# Fitting an antibody to a universal stress protein

A tyrosine sits on a strand of a universal stress protein from Actinocatenispora, the lone aromatic residue in a site made of strands, a helix and the loop that follows it. Our binder is an antibody Fv, with a heavy chain (HC) and a light chain (LC). The structures and binding outcomes here all come from computation, and none has been measured.

Target: MYRNLVVALGGADDSSRVLAHATGLAKAAGARVRVLHVRAVDCVEPSTLGMAPSAPTLVREEQGVARELVDRAVAELVGAGVDAYGDVVEAMRAEVAVTVSAAAASGNADLIVVGAHQGGLLAALMGSTGERVARLSPIPVLLVP

Starting design: VH: QVQLVQSGAEVKKPGSSVKVSCKASGGTLSTSFISWVRQAPGQGLEWMGWIIPLNGSTNYAQKFQGRVIITADESSNTAYMELNSLKSEDTAVYYCAKPGPFYRYNGYDTPRYALDIWGQGTMVTVSS VL: DIVLTQTPLSLPVSLGDQASISCRSSQSLDNSYPYINLHWYLQKPGQSPKLLIYKASNRASGVPDRFSGSGSGTDFTLKISRVEAEDLGVYFCSQTASLYRTTFGAGTKLELK

In silico complex, binder last:
Amino acid sequence: MYRNLVVALGGADDSSRVLAHATGLAKAAGARVRVLHVRAVDCVEPSTLGMAPSAPTLVREEQGVARELVDRAVAELVGAGVDAYGDVVEAMRAEVAVTVSAAAASGNADLIVVGAHQGGLLAALMGSTGERVARLSPIPVLLVP
Amino acid sequence: QVQLVQSGAEVKKPGSSVKVSCKASGGTLSTSFISWVRQAPGQGLEWMGWIIPLNGSTNYAQKFQGRVIITADESSNTAYMELNSLKSEDTAVYYCAKPGPFYRYNGYDTPRYALDIWGQGTMVTVSS
Amino acid sequence: DIVLTQTPLSLPVSLGDQASISCRSSQSLDNSYPYINLHWYLQKPGQSPKLLIYKASNRASGVPDRFSGSGSGTDFTLKISRVEAEDLGVYFCSQTASLYRTTFGAGTKLELK
């Protein structure tokens, strides 16, 4: 049990704590780790400024930033003796949690490890990506405070 | 586009050591695995080990355990392979190589775990 | 470590022939989650090896579609549908195990009859 972990990283500020727990668990269980980052896409509507109707502008995290986050996490895990690899996927911001859950399920993960505060959320008002993943996931979720 | 440039050919006596350098340009080594692979004349490829320059972690093939030391210097963007107690059968071309990215981007399959970028090779001759 | 056995070690061909090179693994590679980590390289005379096929069947960038890879478990094959002069050289299979430990096959020399 717990042989295929997905570690979902939202950004650099929460990754070290999430990775520390994932590393400890993976070493104890002899588990493999898939590091997953969802590159969130935001839609910005210029027409709210009184301008003529126009197509929404999509804004997304720099590809190099997303790649560096995941490569660094994989290097840390492998350096600690954990089998690990990384994925970067893209999704609209509202779809991030469902994307994490779907990616874990399609990869036959048996545990998702995610930060409780991903997405800058102290909006304890149900906005956290980690809490949404826990609600949506058909597999166990470890929320890291 | 990352390039790996290695130090020049060397001639060594048995019992001595050699240290080959591998400098990256056009990108950073820090998050990459840098592997060392050798090829004796007319022979196949032998994986010697790797280093992660970010944290200095290494992993060596059993054949070379105890004789090989792989290091990296992040400030100069250079990895090094040192082979001690040289014998005539260590005569070979020594390559450094960089694997593909650790992740799959937006469903695109990438050359993960494969050695995607290779240095030009460094001939080391051990003659008695 | 995993041993890879290539056959044949030498493959004489005429230009335009179909060529087939086998790589057999000492252990099944099906447990290389999430995918099979068997790769193929071509080394032309005087050059560094170049990646041709990764994860058994995926062509690397710039590799012509006359190259195809297949296989699972312990048995893997590289095929060249129509050999061209630029395809001559030594072909190596390679696998990447846990913690990125790597092994290579002995090589198959593709050469003119």
């Amino acid at each position: 049990m717990y042989r295929n972990l997905v570690v979902a990283l939202g950004g650099a500020d929460d990754s070290s704590r999430v990775l520390a727990h994932a590393t400890g668990l993976a070493k104890a269980a002899g588990a493999r780790v898939r590091v997953l980052h969802v590159r969130a896409v935001d839609c910005v509507e210029p027409s709210t400024l009184g301008m003529a109707p126009s197509a929404p502008t999509l804004v997304r995290e720099e590809q190099g930033v997303a790649r560096e986050l995941v490569d660094r996490a994989v290097a840390e895990l492998v350096g600690a003796g954990v089998d690990a690899y990384g994925d970067v996927v893209e999704a609209m911001r509202a779809e991030v949690a469902v994307t994490v859950s779907a990616a874990a399920a399609s990869g036959n993960a048996d545990l998702i490890v995610v930060g409780a505060h991903q997405g800058g959320l102290l909006a304890a008002l149900m906005g956290s990506t980690g809490e949404r993943v826990a609600r949506l996931s058909p597999i166990p979720v470890l929320l890291v405070p | 586009q990352v390039q790996l440039v290695q130090s020049g050919a060397e001639v060594k006596k048995p019992g001595s050591s050699v240290k080959v350098s591998c400098k990256a340009s056009g990108g950073t080594l820090s998050t990459s695995f840098i592997s060392w692979v050798r090829q004796a004349p007319g022979q196949g490829l032998e994986w010697m080990g790797w280093i992660i320059p970010l944290n200095g972690s290494t992993n060596y093939a059993q054949k070379f355990q105890g004789r090989v030391i792989i290091t990296a210097d992040e400030s100069s963007n250079t990895a090094y392979m040192e082979l001690n107690s040289l014998k005539s059968e260590d005569t070979a071309v020594y390559y450094c190589a960089k694997p593909g990215p650790f992740y799959r981007y937006n469903g695109y399959d990438t050359p993960r775990y494969a050695l995607d970028i290779w240095g030009q090779g460094t001939m080391v001759t051990v003659s008695s | 470590d995993i041993v890879l056995t290539q056959t044949p070690l030498s493959l004489p061909v005429s230009l335009g022939d179909q060529a087939s090179i086998s790589c057999r693994s000492s252990q099944s590679l099906d447990n290389s989650y999430p995918y099979i980590n068997l790769h193929w390289y071509l080394q032309k005379p005087g050059q560094s090896p170049k990646l041709l096929i990764y994860k058994a069947s995926n062509r690397a960038s710039g590799v012509p579609d006359r190259f195809s890879g297949s296989g699972s478990g312990t048995d893997f094959t590289l095929k060249i549908s129509r050999v061209e002069a630029e395809d001559l050289g030594v072909y190596f299979c390679s696998q990447t195990a846990s913690l990125y430990r790597t092994t290579f096959g002995a090589g198959t020399k593709l050469e003119l009859k």

Numbering runs sequentially along each chain, with no antibody scheme applied. Binder residues carry an HC or LC label, and unlabelled residues belong to the target.

The tyrosine is Tyr85. At the start, the heavy chain's first two CDR loops lie against the helix around Asp71, Arg72, Ala75 and Val78. CDR-H3 reaches the strand from Tyr85 to Val88, while the light chain covers Arg32 and the stretch from Gly81 to Tyr85. Each round alters the running best, which begins as this design.

Round 1. Does the HC F102Y variant hold onto the target as well as before? Prediction: yes, about as well. In CDR-H3, HC Phe102 only grazes Asp71, and the tyrosine only grazes Arg67. The added hydroxyl seems to find little to do, and the running best is unchanged.

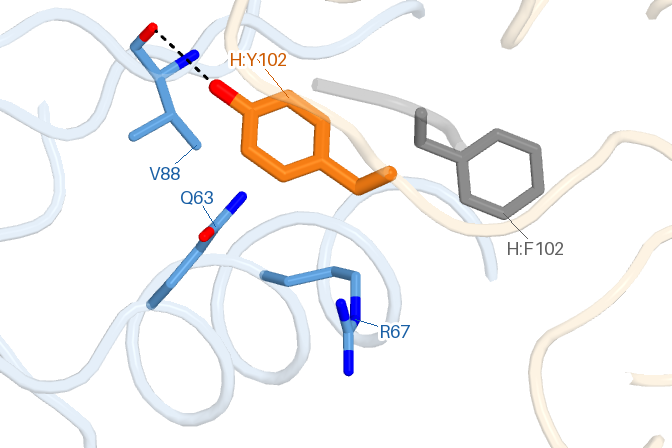
HC F102Y near Gln63, Arg67 and Val88, with the old binder laid onto the new pose, the old side chain in gray, the new one in orange and target residues in blue. Only one of the repeated predictions is pictured each time, with dashes for its possible hydrogen bonds; the description keeps to bonds found in a majority of the models.

Round 2. Does HC L54Q + LC Y100L damage binding? Prediction: it does, severely. HC Leu54 in CDR-H2 rests against Arg72, while LC Tyr100 in CDR-L3 leans on Val78 and hydrogen-bonds to the Ala84 backbone. The variant has no reliable placement on the target, so its contacts cannot be read. Glutamine is more polar than leucine, and leucine lacks tyrosine's hydroxyl, so either change could be responsible. Both are dropped.

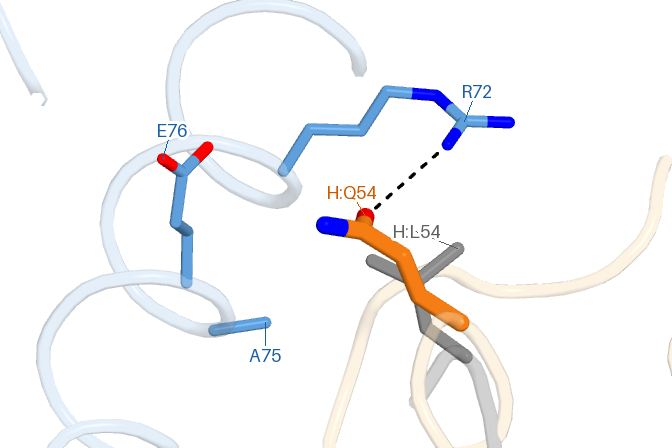
HC L54Q with Arg72, Ala75 and Glu76.

Round 3. Is LC L99V a better binder, a worse one, or equivalent? Prediction: a worse binder. LC Leu99 in CDR-L3 lies along Gly81, Val82 and Asp83, and its backbone hydrogen-bonds to Asp83. The shorter valine touches Val78 and Gly81 instead, and both that bond and the one from LC Ser98 to Asp83 disappear. New hydrogen bonds from HC Ser57 to the Gly79 backbone and from the HC Phe102 backbone to Asp71 apparently do not compensate. The leucine stays.

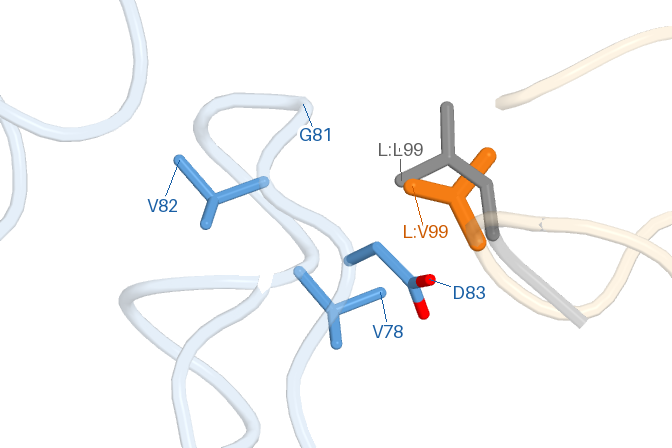
LC L99V beside Val78, Gly81, Val82 and Asp83.

Round 4. Does the LC S98N variant hold on as well as the running best? Prediction: no, far less well. LC Ser98 hydrogen-bonds to Asp83, whereas asparagine makes no lasting contact. The LC Leu99 backbone also loses Asp83, and LC Tyr33 leaves Tyr85. Asparagine can donate hydrogen bonds too, so the likely problem is fit: a small hydroxyl suits this spot better than a longer amide. Serine is retained.

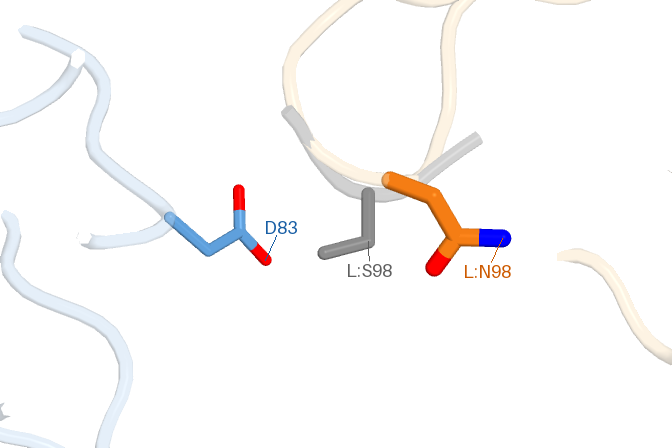
LC S98N and the target's Asp83.

Round 5. Does HC I52L + LC Y33W harm binding? Prediction: it doesn't; binding is roughly stable. HC Ile52 in CDR-H2 touches Ala75 and Val78, and leucine keeps only Ala75. In CDR-L1, tryptophan preserves the contacts of LC Tyr33 with Arg32 and Tyr85 and spreads onto Val33, Arg34, Asp83 and Ala84. HC Tyr105 also gains a hydrogen bond to Glu90. The wider footprint brings no clear net benefit, and the pair is not adopted.

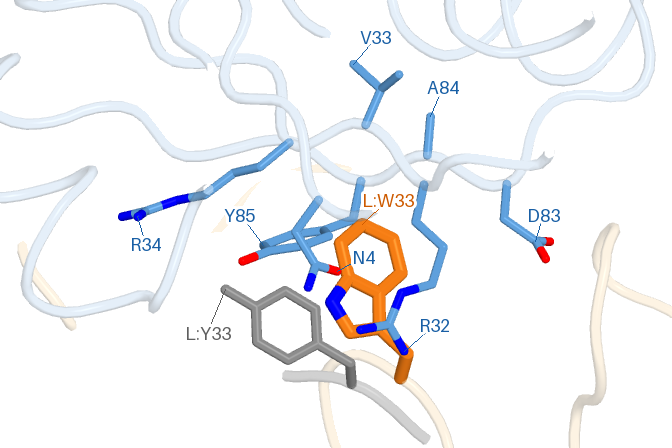
LC Y33W among Arg32, Val33, Arg34, Asp83, Ala84 and Tyr85.

Round 6. How does HC I52V + LC L29I compare: better, worse or equivalent? Prediction: a better binder. The smaller HC Val52 keeps Ala75 and trades Val78 for Gly79, while LC position 29 in CDR-L1 has no steady contact before or after. HC Ser57 settles against Gly79 and bonds to its backbone, the HC Phe102 backbone bonds to Asp71, and HC Phe33 leaves Val78. Valine may let CDR-H2 sit closer to the end of the helix, but neither replacement is tested alone. Both enter the running best.

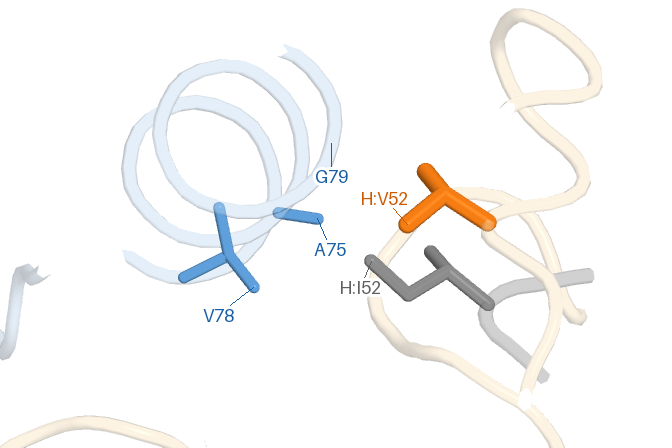
HC I52V next to Ala75, Val78 and Gly79.

Round 7. Does the HC S32K + LC L99V variant keep its hold on the target? Prediction: no, it holds on much less well. HC Ser32 in CDR-H1 just brushes Ala75, and lysine forms a salt bridge with Asp71. This time LC Val99 keeps the leucine's contacts, including the backbone bond to Asp83. The contacts do not explain the drop, although this valine also fared poorly alone in round 3. Neither replacement is kept.

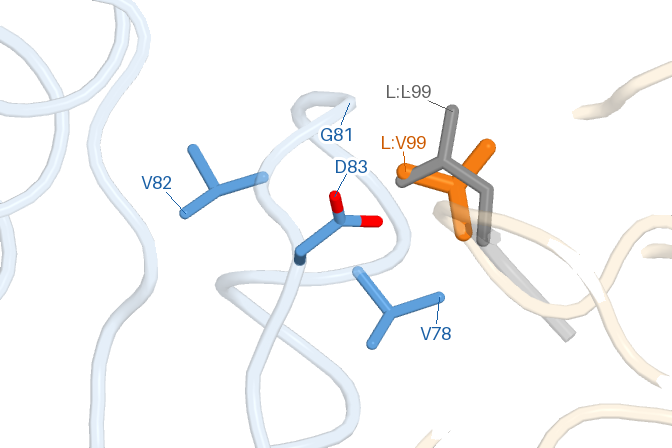
LC L99V with Val78, Gly81, Val82 and Asp83.

Round 8. Does binding suffer with HC Y103W + LC L99Y? Prediction: it does, badly. HC Tyr103 in CDR-H3 spans helix and strand, touching Arg67, Val70, Asp71, Gly86 and Val88. Tryptophan keeps Arg67 and Val88 but exchanges the rest for Gln63 and Asp87. LC Tyr99 preserves the leucine's contacts. Elsewhere, HC Arg112 gains a salt bridge to Asp87 and HC Tyr113 meets Tyr85, while HC Arg104 stops resting against Asp87. The bulkier tryptophan may fit poorly between helix and strand, but blame cannot be assigned, and the pair is discarded.

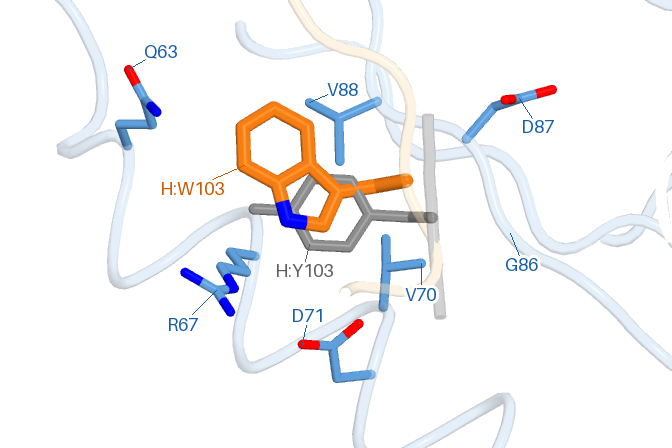
HC Y103W amid Gln63, Arg67, Val70, Asp71, Gly86, Asp87 and Val88.

Round 9. Is HC Y113F + LC Y100R better, worse or equivalent? Prediction: a much worse binder. HC Tyr113 in CDR-H3 skims Tyr85 and Gly86, and phenylalanine sits more firmly against Tyr85. LC Arg100 still bonds to the Ala84 backbone but loses the tyrosine's contact with Val78. A flexible, charged chain is plausibly a poor substitute for a ring beside that nonpolar residue, though the HC change may contribute. Both tyrosines remain.

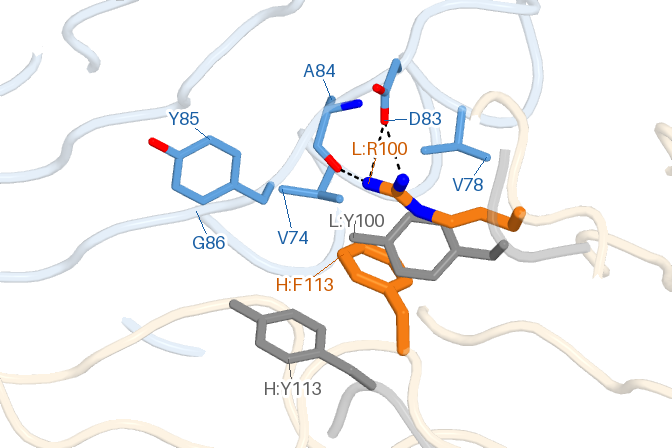
LC Y100R and HC Y113F around Val74, Val78, Asp83, Ala84, Tyr85 and Gly86.

Round 10. Does the HC Y103R + LC Y35K variant hold on as well as before? Prediction: no, far less well. HC Tyr103 bridges helix and strand, and LC Tyr35 in CDR-L1 lies against Asp83 and Tyr85, hydrogen-bonding to Asp83. With both rings replaced, no dependable pose emerges. Positive charges might seem suited to Asp71 and Asp83, but they probably cannot replace the aromatic packing, and Arg67 is close by. The running best stands.

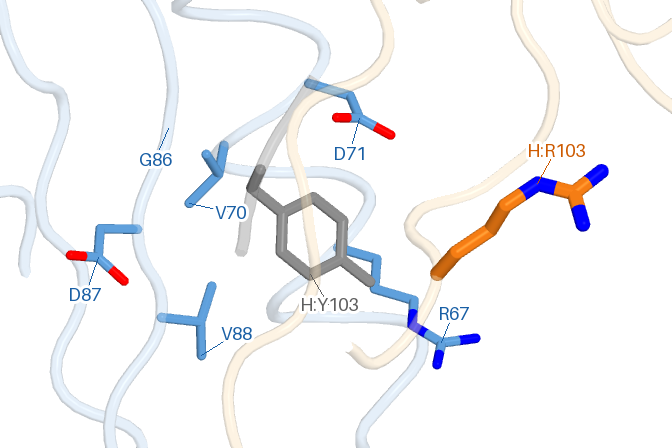
HC Y103R, with the variant laid onto the earlier design's pose, near Arg67, Val70, Asp71, Gly86, Asp87 and Val88.

Round 11. Does LC Y100V damage binding? Prediction: it does, heavily. Valine makes no steady contact, giving up both Val78 and the Ala84 backbone. HC Tyr113 picks up a bond to that backbone, but LC Leu99 loses its bond to Asp83. This single replacement suggests, in line with rounds 2 and 9, that the position needs tyrosine's combination of ring and hydroxyl. Tyrosine stays.

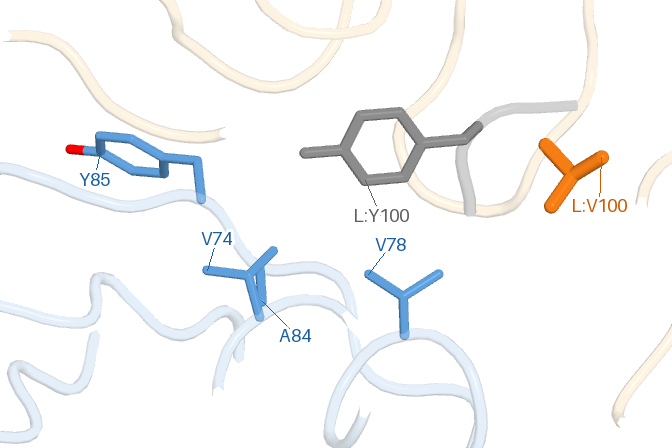
LC Y100V with Val74, Val78, Ala84 and Tyr85.

Round 12. Is HC P99Q a better binder, a worse one, or equivalent? Prediction: a better binder. Neither residue makes steady target contact from this spot at the base of CDR-H3. Around it, HC Phe33 regains Val78, HC Pro101 meets Asp71, and LC Asp30 forms a salt bridge with Arg32. Meanwhile HC Val52 leaves Ala75 and HC Phe102 lets go of Asp71. The effect looks indirect, perhaps because removing proline's backbone constraint lets the loop resettle. Glutamine joins the running best.

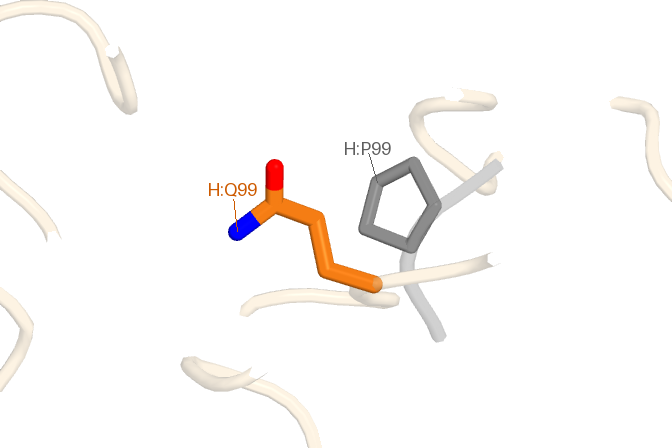
HC P99Q, with no target residue close enough to be drawn.

Round 13. Does the HC R104L variant hold onto the target as well as before? Prediction: yes, and even better. HC Arg104 in CDR-H3 has a salt bridge with Asp87 and a hydrogen bond to Tyr85, but it also sits near the like-charged Arg34. Leucine gives up all of these while still resting against Asp87 and keeping the backbone bonds to Gly86 and Val88. HC Phe102 now reaches Tyr85 and HC Arg112 pairs with Asp71, though HC Tyr103 loses Gly86 and LC Asp30 loses Arg32. Relief from repulsion may outweigh the lost polar contacts. The leucine is carried forward.

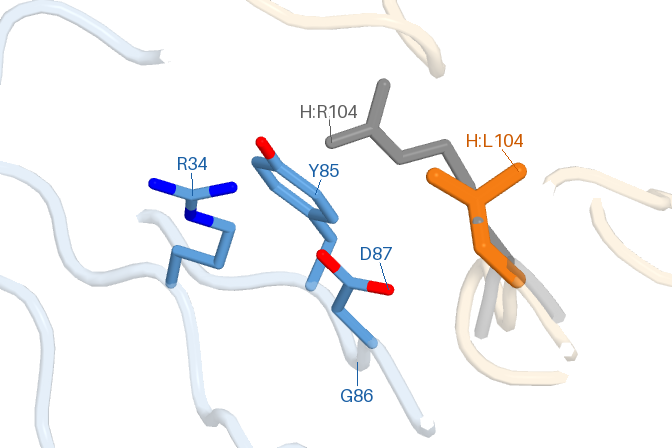
HC R104L beside Arg34, Tyr85, Gly86 and Asp87.

Round 14. Does LC L99E harm binding? Prediction: it does, sharply. Glutamate keeps the backbone bond to Asp83 but loses the leucine's snug fit along Gly81, Val82 and Asp83. It also brings a negative charge near Asp83, which probably adds to the cost. The replacement is rejected.

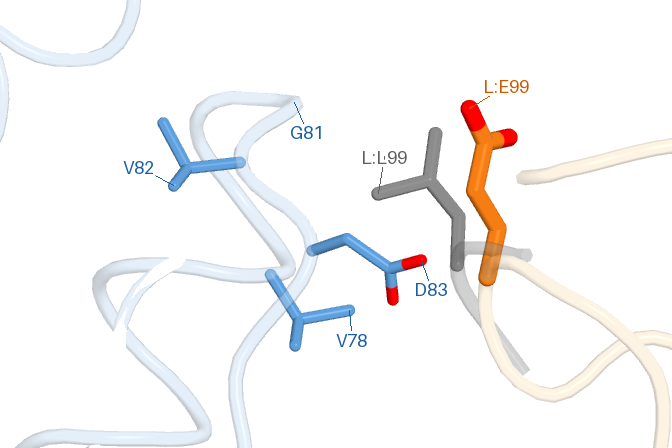
LC L99E near Val78, Gly81, Val82 and Asp83.

The overall best is the design from round 13, carrying HC I52V + HC P99Q + HC R104L + LC L29I. It is predicted to bind far better than the start, with a confidently modelled interface.

Final design: VH: QVQLVQSGAEVKKPGSSVKVSCKASGGTLSTSFISWVRQAPGQGLEWMGWIVPLNGSTNYAQKFQGRVIITADESSNTAYMELNSLKSEDTAVYYCAKQGPFYLYNGYDTPRYALDIWGQGTMVTVSS VL: DIVLTQTPLSLPVSLGDQASISCRSSQSIDNSYPYINLHWYLQKPGQSPKLLIYKASNRASGVPDRFSGSGSGTDFTLKISRVEAEDLGVYFCSQTASLYRTTFGAGTKLELK

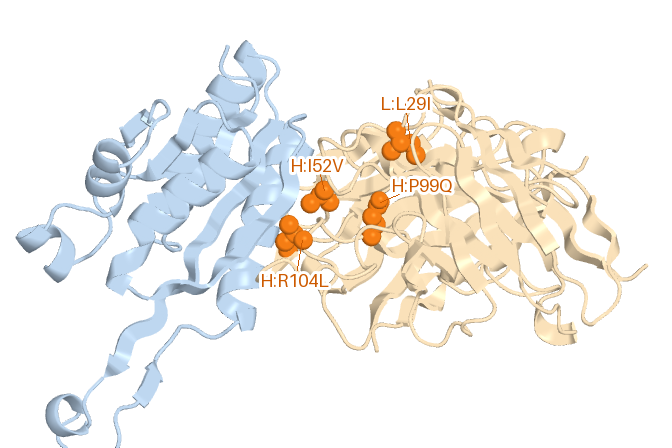
The whole final complex, with the target in pale blue, the binder in pale orange and side chains that differ from the start as orange spheres.

So what does this target want? Around Asp83, the predictions favor a closely fitted light chain: a small hydroxyl at LC Ser98, a leucine lying along the loop at LC Leu99, and a tyrosine at LC Tyr100 that reaches both Val78 and the Ala84 backbone. LC Tyr35 adds a ring against Tyr85 and a hydroxyl for Asp83.

Along the strand, they favor CDR-H3 pairing its backbone with Gly86 and Val88 through HC Phe102, HC Leu104 and HC Asn106, with HC Tyr103 and HC Tyr105 covering Val88 and its neighbours. HC position 104 does better with uncharged leucine than with arginine, and HC position 99 with glutamine than with proline. On the helix, HC Phe33 and HC Trp50 cover Val78, HC Leu54 meets Arg72, and HC Arg112 pairs with Asp71. The small HC Val52 is favored too, though only tested alongside LC Ile29.

The predictions argue against shortening or charging LC Leu99, lengthening LC Ser98, and stripping the ring from LC Tyr100. Replacing HC Tyr103 also looks risky, though that evidence comes only from paired changes. Extra contacts and salt bridges are no guarantee of better predicted binding, especially where they bring a positive charge close to the target's own arginines.